# Editing an antibody Fv against a Paenibacillus ankyrin repeat protein

The target is an ankyrin repeat domain-containing protein from Paenibacillus, possibly a single domain of it. Its binding site combines loops bearing tryptophans, a serine and a lysine with helices presenting acidic, polar and hydrophobic side chains.

Target sequence: MCWGWTALHQAVDLSIDGTLQTGGSPGEEPVDILEYLLDRGADVHITDSKGSSPIDVAMSYKSEKIVQFLQEYRPVQPD

Starting Fv: VH: EVQLLESGGGLVQPGGSLRLSCAASGFDIGFLGMSWVRQAPGKGLELVSDIDTYGDIVATYYSDSVKDRFTISRDDSKNTLYLQMNSLRAEDTAVYYCTVELRPARRYWGQGTLVTVSS VL: DIQLTQSPSSLSASVGDRVTITCRASQSVIYDGYNELHWYQQKPGKAPKLLIYRASNLYSGVPSRFSGSGSGTDFTLTISSLQPEDFATYYCQHSYSYPFTFGGGTKVEIK

HC and LC denote the binder's heavy and light chains, numbered sequentially along each chain shown. All structures and effects on binding are computed rather than measured, with each outcome reflecting how a predicted interface scores.

At the start, HC Leu32, Glu101 and Pro104 surround target Trp3, while HC Phe31, Asp52 and Thr53 engage target Lys50. HC Arg103 and Arg106 reach the helices, as does part of the LC. Each candidate is made from and compared with the parent, the best design so far.

## 1. HC 101 and LC 59

HC glutamate 101 to leucine, with LC tyrosine 59 to leucine, is predicted to diminish binding. In the parent, HC Glu101 hydrogen-bonds to and rests against target Trp3, while LC Tyr59 grazes target Gln21. A leucine side chain cannot supply that bond, a plausible cost, although the candidate has no reliable pose to inspect.

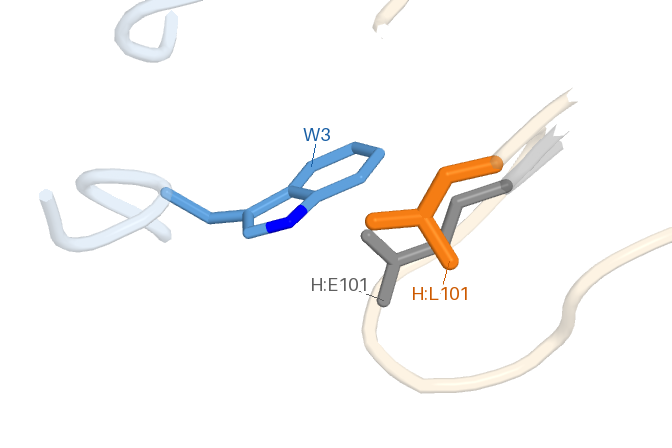
HC glutamate 101 to leucine beside target Trp3, with the old side chain gray, the new one orange and the target blue. Dashes in these pictures mark polar contacts in a single prediction; the text counts only contacts that most of the models share.

## 2. HC 55 and LC 96

HC glycine 55 to tyrosine, with LC tyrosine 96 to phenylalanine, scores far above the parent, and both edits carry forward. HC Gly55 only brushes target Ser49, whereas Tyr55 packs against target Asp48 and Ser49 and forms a backbone-to-backbone hydrogen bond with the serine. Neighboring HC Tyr54 also settles against that serine. LC 96 remains marginal at target Met1, so closer engagement of the Ser49 loop is the likelier source of the gain.

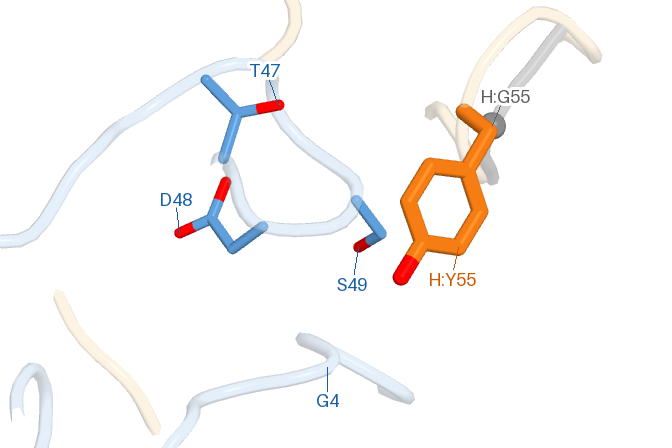
HC glycine 55 to tyrosine near target Gly4, Thr47, Asp48 and Ser49.

## 3. HC 54, LC 31 and LC 60

HC tyrosine 54 to asparagine, LC tyrosine 31 to serine and LC serine 60 to valine are together predicted to boost binding, giving a new parent. HC Asn54 trades packing against target Cys2 for hydrogen bonds to target Ser49 and Lys50, polar partners suited to its amide. LC Val60 turns a glancing contact with target Leu20 into hydrophobic packing. These gains apparently outweigh the loss of LC 31's faint contact with target Cys2 and HC Tyr55's packing against target Asp48.

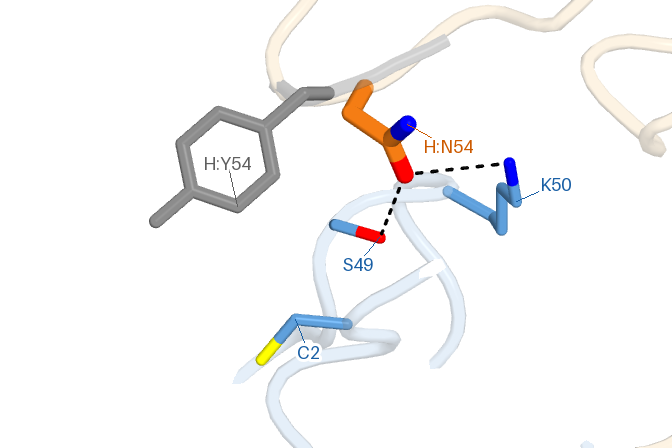
HC tyrosine 54 to asparagine among target Cys2, Ser49 and Lys50.

## 4. HC 54, HC 55, HC 106 and LC 60

HC asparagine 54 to tyrosine, tyrosine 55 to glycine and arginine 106 to asparagine, plus LC valine 60 to serine, score far below the parent. No dependable pose emerges. The reversions remove residues that engage target Ser49, Lys50 and Leu20, and HC 106 loses the charge behind its salt bridges to target Asp13 and Asp17. Any of these changes could contribute.

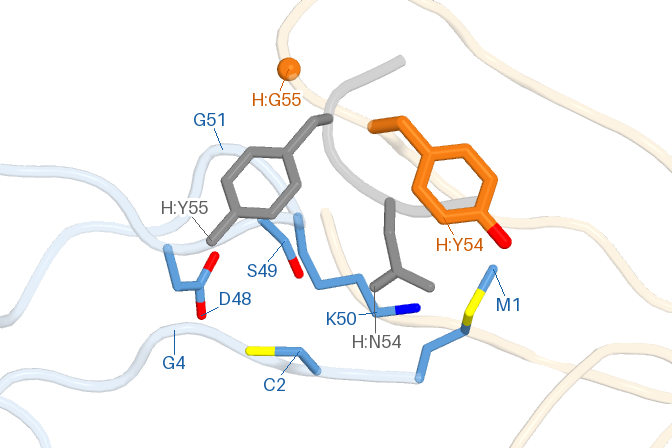
HC asparagine 54 to tyrosine and tyrosine 55 to glycine beside target Asp48, Ser49 and Lys50.

## 5. HC 31, HC 54, LC 59 and LC 98

The candidate with HC phenylalanine 31 to isoleucine, HC asparagine 54 to serine, LC tyrosine 59 to tryptophan and LC tyrosine 98 to asparagine is inferior by the score. The shorter HC Ser54 bonds to the target's Cys2 backbone instead of Ser49 and Lys50. LC 98 leaves target Met1, and HC Arg103 loses a hydrogen bond to target Tyr61. Contacts at HC 31 and LC 59 persist, making those edits less likely causes.

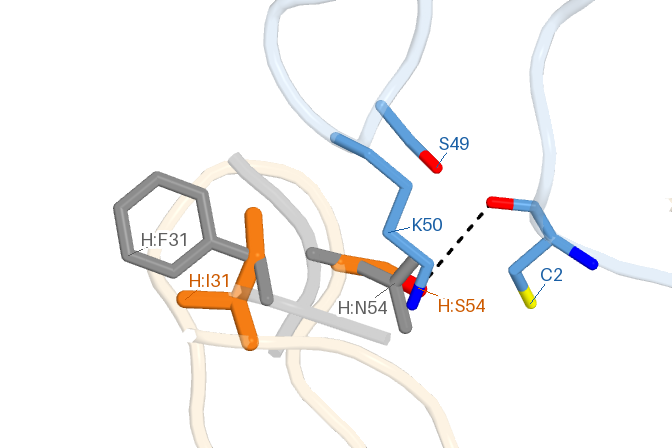
HC asparagine 54 to serine and phenylalanine 31 to isoleucine with target Cys2, Ser49 and Lys50.

## 6. HC 106 and LC 95

HC arginine 106 to glycine, with LC serine 95 to alanine, is predicted to diminish binding sharply. The complex cannot be modelled with confidence. Since LC Ser95 only skims target Met1 in the parent, the probable cause is removal of the arginine that pairs with target Asp13 and Asp17.

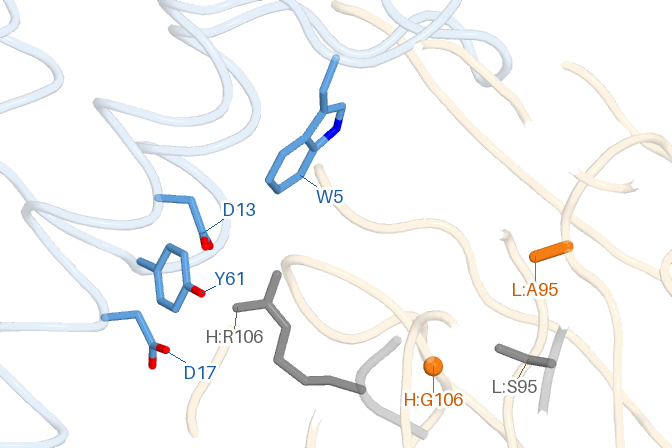
HC arginine 106 to glycine and LC serine 95 to alanine, with target Trp5, Asp13, Asp17 and Tyr61.

## 7. HC 31 and LC 34

HC phenylalanine 31 to isoleucine, with LC tyrosine 34 to leucine, scores about level with the parent and is not adopted. HC Ile31 preserves both the packing against target Lys50 and the hydrogen bond from its own backbone, suggesting that an aromatic ring is unnecessary. Hydrogen bonds from LC 34 to target Gln10 and from HC Arg103 to target Tyr61 disappear at little apparent cost.

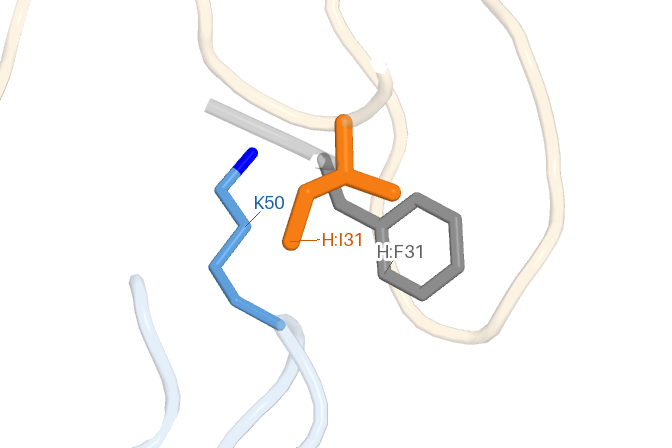
HC phenylalanine 31 to isoleucine next to target Lys50.

## 8. HC 54, HC 55 and LC 59

With HC asparagine 54 to tyrosine, HC tyrosine 55 to glycine and LC tyrosine 59 to arginine, the candidate is far inferior by the score. Its placement is uncertain. As in candidate 4, the pair that holds target Ser49 and Lys50 is replaced, which supports a role for that pair, though a new charge near target Gln21 at LC 59 may also matter.

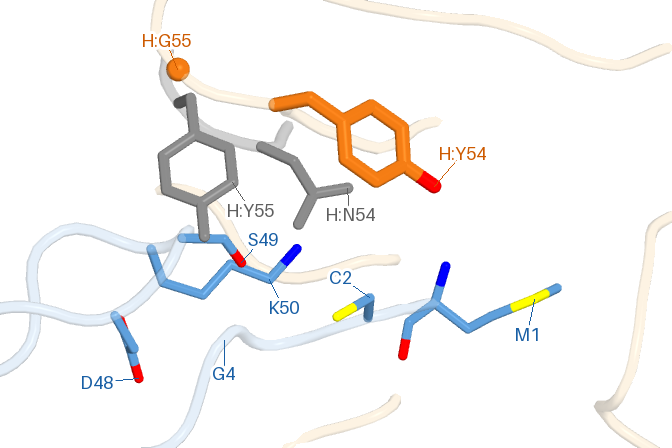
HC asparagine 54 to tyrosine and tyrosine 55 to glycine, overlaid on the parent's pose near target Asp48, Ser49 and Lys50.

## 9. HC 101 and LC 59

HC glutamate 101 to lysine, with LC tyrosine 59 to arginine, scores far below the parent. HC Lys101 still lies against target Trp3 but cannot accept a hydrogen bond from the indole. LC Arg59 and HC Arg103 gain salt bridges to target Asp17 and Asp13, respectively, and Arg103 meets target Trp5. However, LC Tyr53, Leu58 and Phe100 lose their respective interactions with target Asp17, Gln21 and Met1. The new charge pairs evidently do not compensate.

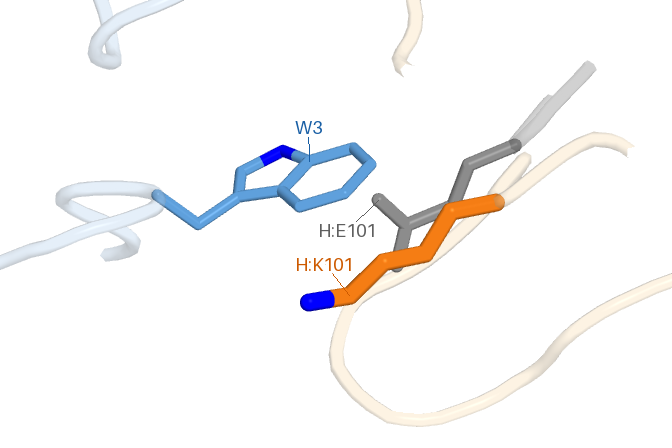
HC glutamate 101 to lysine beside target Trp3.

## 10. HC 54, HC 101 and LC 60

HC asparagine 54 to valine, HC glutamate 101 to isoleucine and LC valine 60 to leucine are predicted to diminish binding greatly. Both HC edits substitute hydrocarbon for groups that hydrogen-bond to target Ser49, Lys50 or Trp3, a likely penalty. Without a trustworthy pose, the fit of the larger LC Leu60 against target Leu20 is unknown.

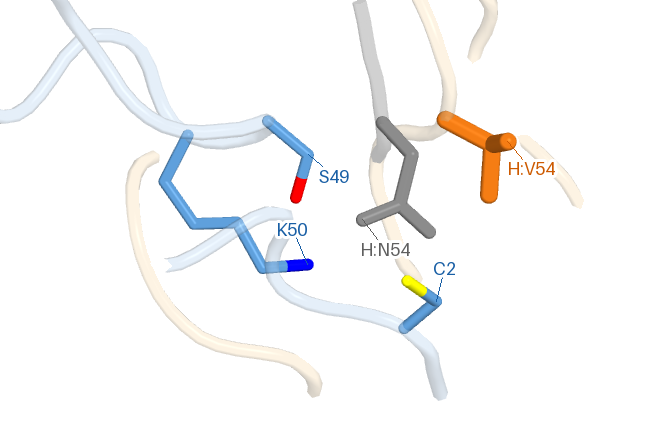
HC asparagine 54 to valine, placed on the parent's pose with target Cys2, Ser49 and Lys50.

## 11. HC 102, HC 103 and HC 104

Changing HC leucine 102 to threonine, arginine 103 to glutamate and proline 104 to tyrosine yields a candidate far inferior by the score, with no settled pose. In the parent, HC Arg103 bonds to target Ser60 and Tyr61, HC Pro104 nestles against target Trp3 and Trp5, and HC Leu102 is peripheral. A negative charge near target Asp13 could be repelled, and replacing proline could reshape the loop.

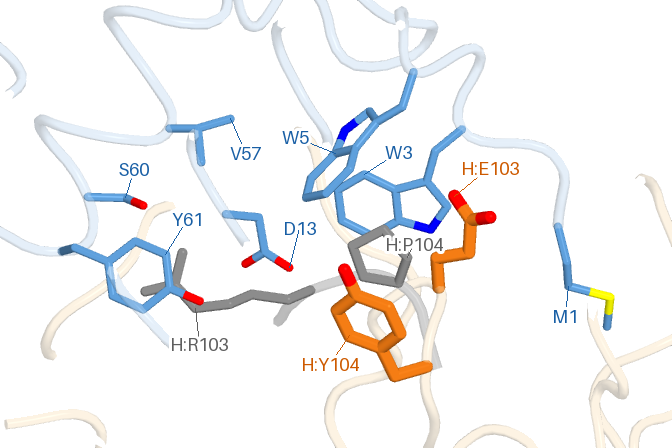
HC arginine 103 to glutamate and proline 104 to tyrosine, overlaid on the parent's pose with target Trp3, Trp5, Asp13, Ser60 and Tyr61.

## 12. HC 31, HC 55, HC 106 and LC 58

HC phenylalanine 31 to tryptophan, tyrosine 55 to asparagine and arginine 106 to glutamine, plus LC leucine 58 to methionine, score far below the parent. HC Trp31 and Asn55 retain the contacts with target Lys50 and Ser49. Neutral HC Gln106, however, disengages from target Asp13 and Asp17, and LC 58 loses its backbone hydrogen bond to target Gln21. These losses along the helix probably explain the drop.

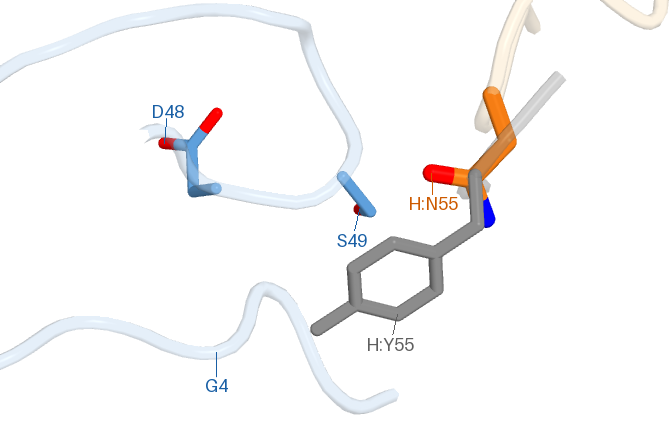
HC tyrosine 55 to asparagine near target Gly4, Asp48 and Ser49.

## 13. HC 103, HC 104 and LC 59

HC arginine 103 to phenylalanine, HC proline 104 to glycine and LC tyrosine 59 to arginine are predicted to diminish binding markedly. No convincing pose results. Phenylalanine cannot reproduce arginine's hydrogen bonds to target Ser60 and Tyr61, while glycine removes the ring facing the target tryptophans and may loosen the loop. The share due to LC 59, near target Gln21, is unresolved.

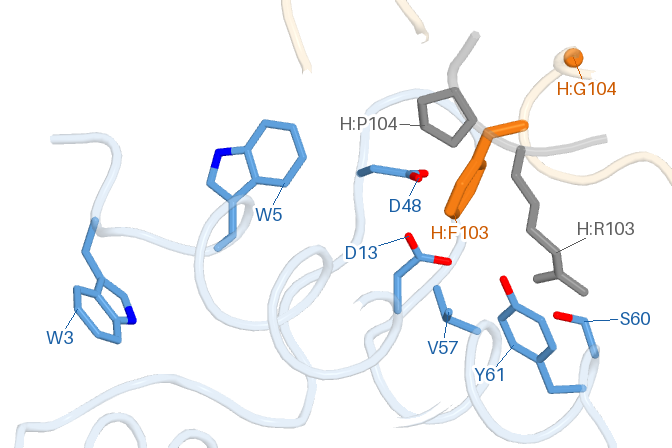
HC arginine 103 to phenylalanine and proline 104 to glycine among target Trp3, Trp5, Ser60 and Tyr61.

## 14. HC 32 and LC 95

The combination of HC leucine 32 to tyrosine and LC serine 95 to leucine is far inferior by the score. Both edits add bulk, the first against target Trp3 and the second at the fringe near target Met1. Crowding is possible, but the modelled complex is too uncertain to confirm it.

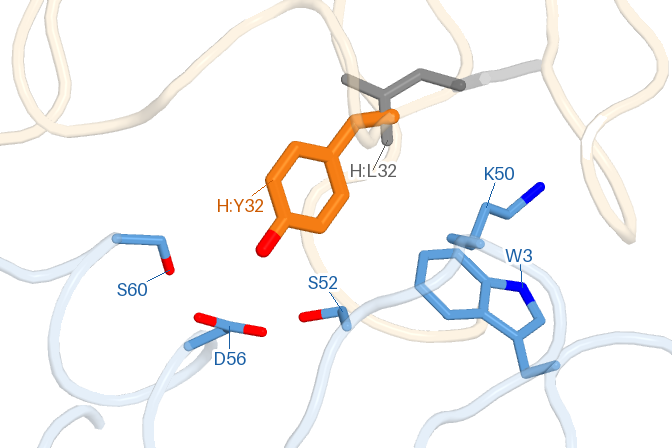
HC leucine 32 to tyrosine with target Trp3, Lys50, Ser52, Asp56 and Ser60.

## 15. HC 31, HC 104, HC 106 and LC 100

HC phenylalanine 31 to tryptophan, proline 104 to isoleucine and arginine 106 to alanine, plus LC phenylalanine 100 to tryptophan, score far below the parent and give no reliable pose. Alanine cannot pair with target Asp13 and Asp17, consistent with the earlier HC 106 results. Altered packing against target Lys50, Trp3, Trp5 and Met1 may add to the cost.

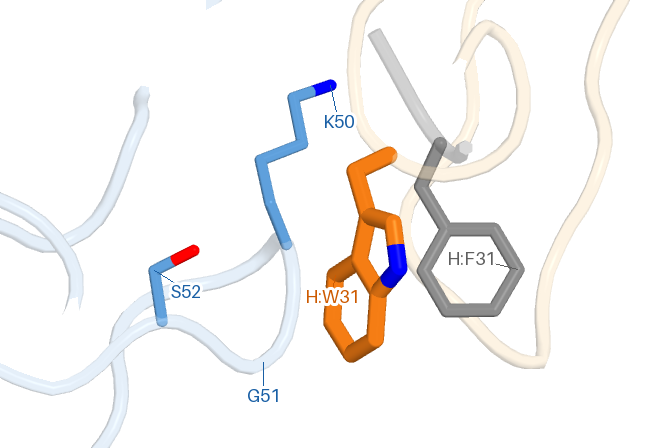
HC phenylalanine 31 to tryptophan, set on the parent's pose beside target Lys50, Gly51 and Ser52.

## 16. HC 31, HC 53, LC 34 and LC 95

HC phenylalanine 31 to arginine, HC threonine 53 to isoleucine, LC tyrosine 34 to arginine and LC serine 95 to threonine are predicted to boost binding, and all carry forward. HC Arg31 keeps the existing contacts with target Lys50 and adds a hydrogen bond to its backbone, as suits a long side chain with a polar tip. HC Ile53 retains its main-chain bond to that lysine. Hydrogen bonds from LC 34 to target Gln10 and HC Arg103 to target Tyr61 lapse, and LC 95 no longer brushes target Met1. The added bond may explain the gain, but no edit is isolated.

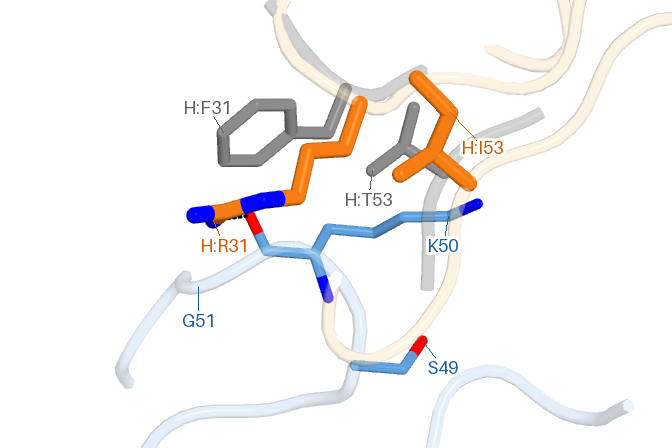
HC phenylalanine 31 to arginine and threonine 53 to isoleucine beside target Ser49, Lys50 and Gly51.

## 17. HC 32, HC 102 and LC 34

HC leucine 32 to tyrosine, HC leucine 102 to tyrosine and LC arginine 34 to lysine score far below the new parent. Contacts at the edited positions change little, but HC Arg31 loses its packing and main-chain bond to target Lys50, and LC Tyr53 loses its bond to target Asp17. The larger rings near target Trp3 may shift the interface, at a cost exceeding the new packing against target Trp5 and Gln21.

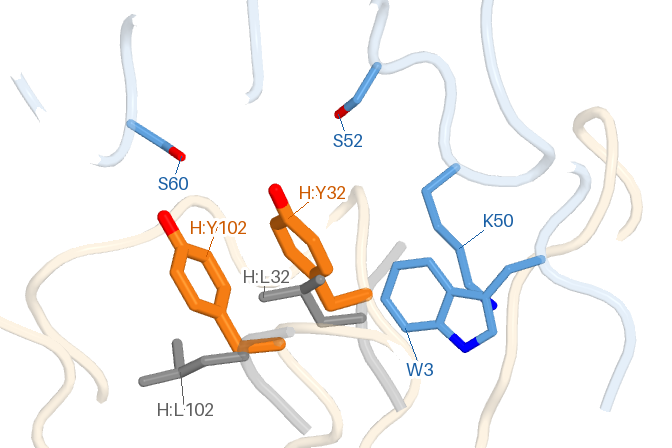
HC leucine 32 to tyrosine and leucine 102 to tyrosine near target Trp3, Lys50, Ser52 and Ser60.

## 18. HC 55, HC 104, LC 34 and LC 60

HC tyrosine 55 to serine, HC proline 104 to glycine, LC arginine 34 to histidine and LC valine 60 to tyrosine are predicted to diminish binding severely. The HC edits remove rings that lie against target Ser49, Trp3 and Trp5, while LC Tyr60 may be too large beside target Leu20. With no dependable pose, these explanations remain tentative.

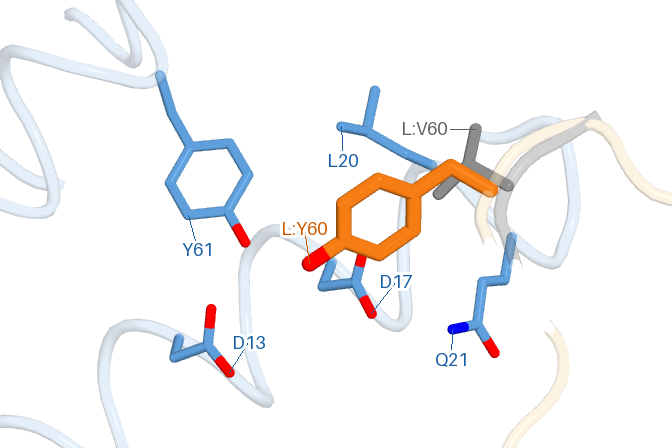
LC valine 60 to tyrosine, overlaid on the parent's pose near target Asp17, Leu20 and Gln21.

## The resulting design and what the predictions favor

Candidate 16, which inherits the edits of candidates 2 and 3, is the best overall. It scores far above the start and has a confidently predicted interface.

Final Fv: VH: EVQLLESGGGLVQPGGSLRLSCAASGFDIGRLGMSWVRQAPGKGLELVSDIDINYDIVATYYSDSVKDRFTISRDDSKNTLYLQMNSLRAEDTAVYYCTVELRPARRYWGQGTLVTVSS VL: DIQLTQSPSSLSASVGDRVTITCRASQSVISDGRNELHWYQQKPGKAPKLLIYRASNLYVGVPSRFSGSGSGTDFTLTISSLQPEDFATYYCQHTFSYPFTFGGGTKVEIK

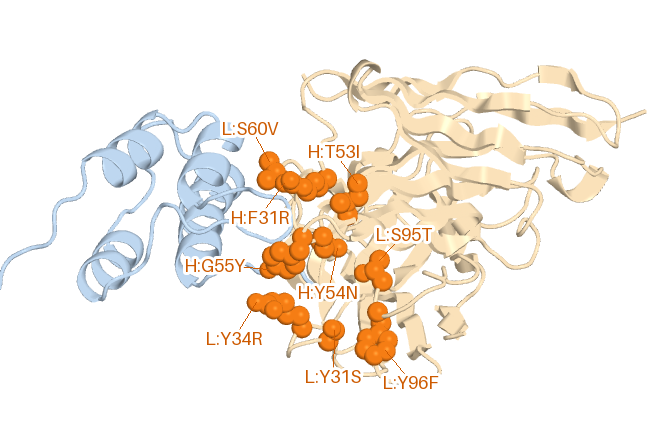
The final complex, with the target pale blue, the binder pale orange and side chains that differ from the start as orange spheres.

At target Ser49 and Lys50, the predictions favor a polar network reinforced by packing: a salt bridge from HC Asp52, an amide at HC 54, tyrosine over glycine at HC 55, and backbone hydrogen bonds from HC 31, 53 and 55. HC 31 keeps its contacts with several side chains, and arginine adds a bond. Around target Trp3 and Trp5, they favor leucine at HC 32, a hydrogen-bond-accepting glutamate at HC 101 and a compact, rigid proline at HC 104.

On the helices, they favor HC Arg106 opposite target Asp13 and Asp17, HC Arg103 at target Ser60 and Tyr61, and a small hydrophobic residue at LC 60 against target Leu20. LC Tyr53 and the LC Leu58 backbone complete this face by bonding to target Asp17 and Gln21, whereas the bond to target Gln10 appears dispensable.

Because the edits come in groups, these preferences are inferences. On that basis, the predictions disfavor neutralizing HC 106, replacing HC Glu101 or Pro104, undoing the HC 54 and 55 pair, and putting tyrosine at HC 32. Every candidate that replaces LC Tyr59 also scores below its parent, so that residue is best retained despite its slight contact.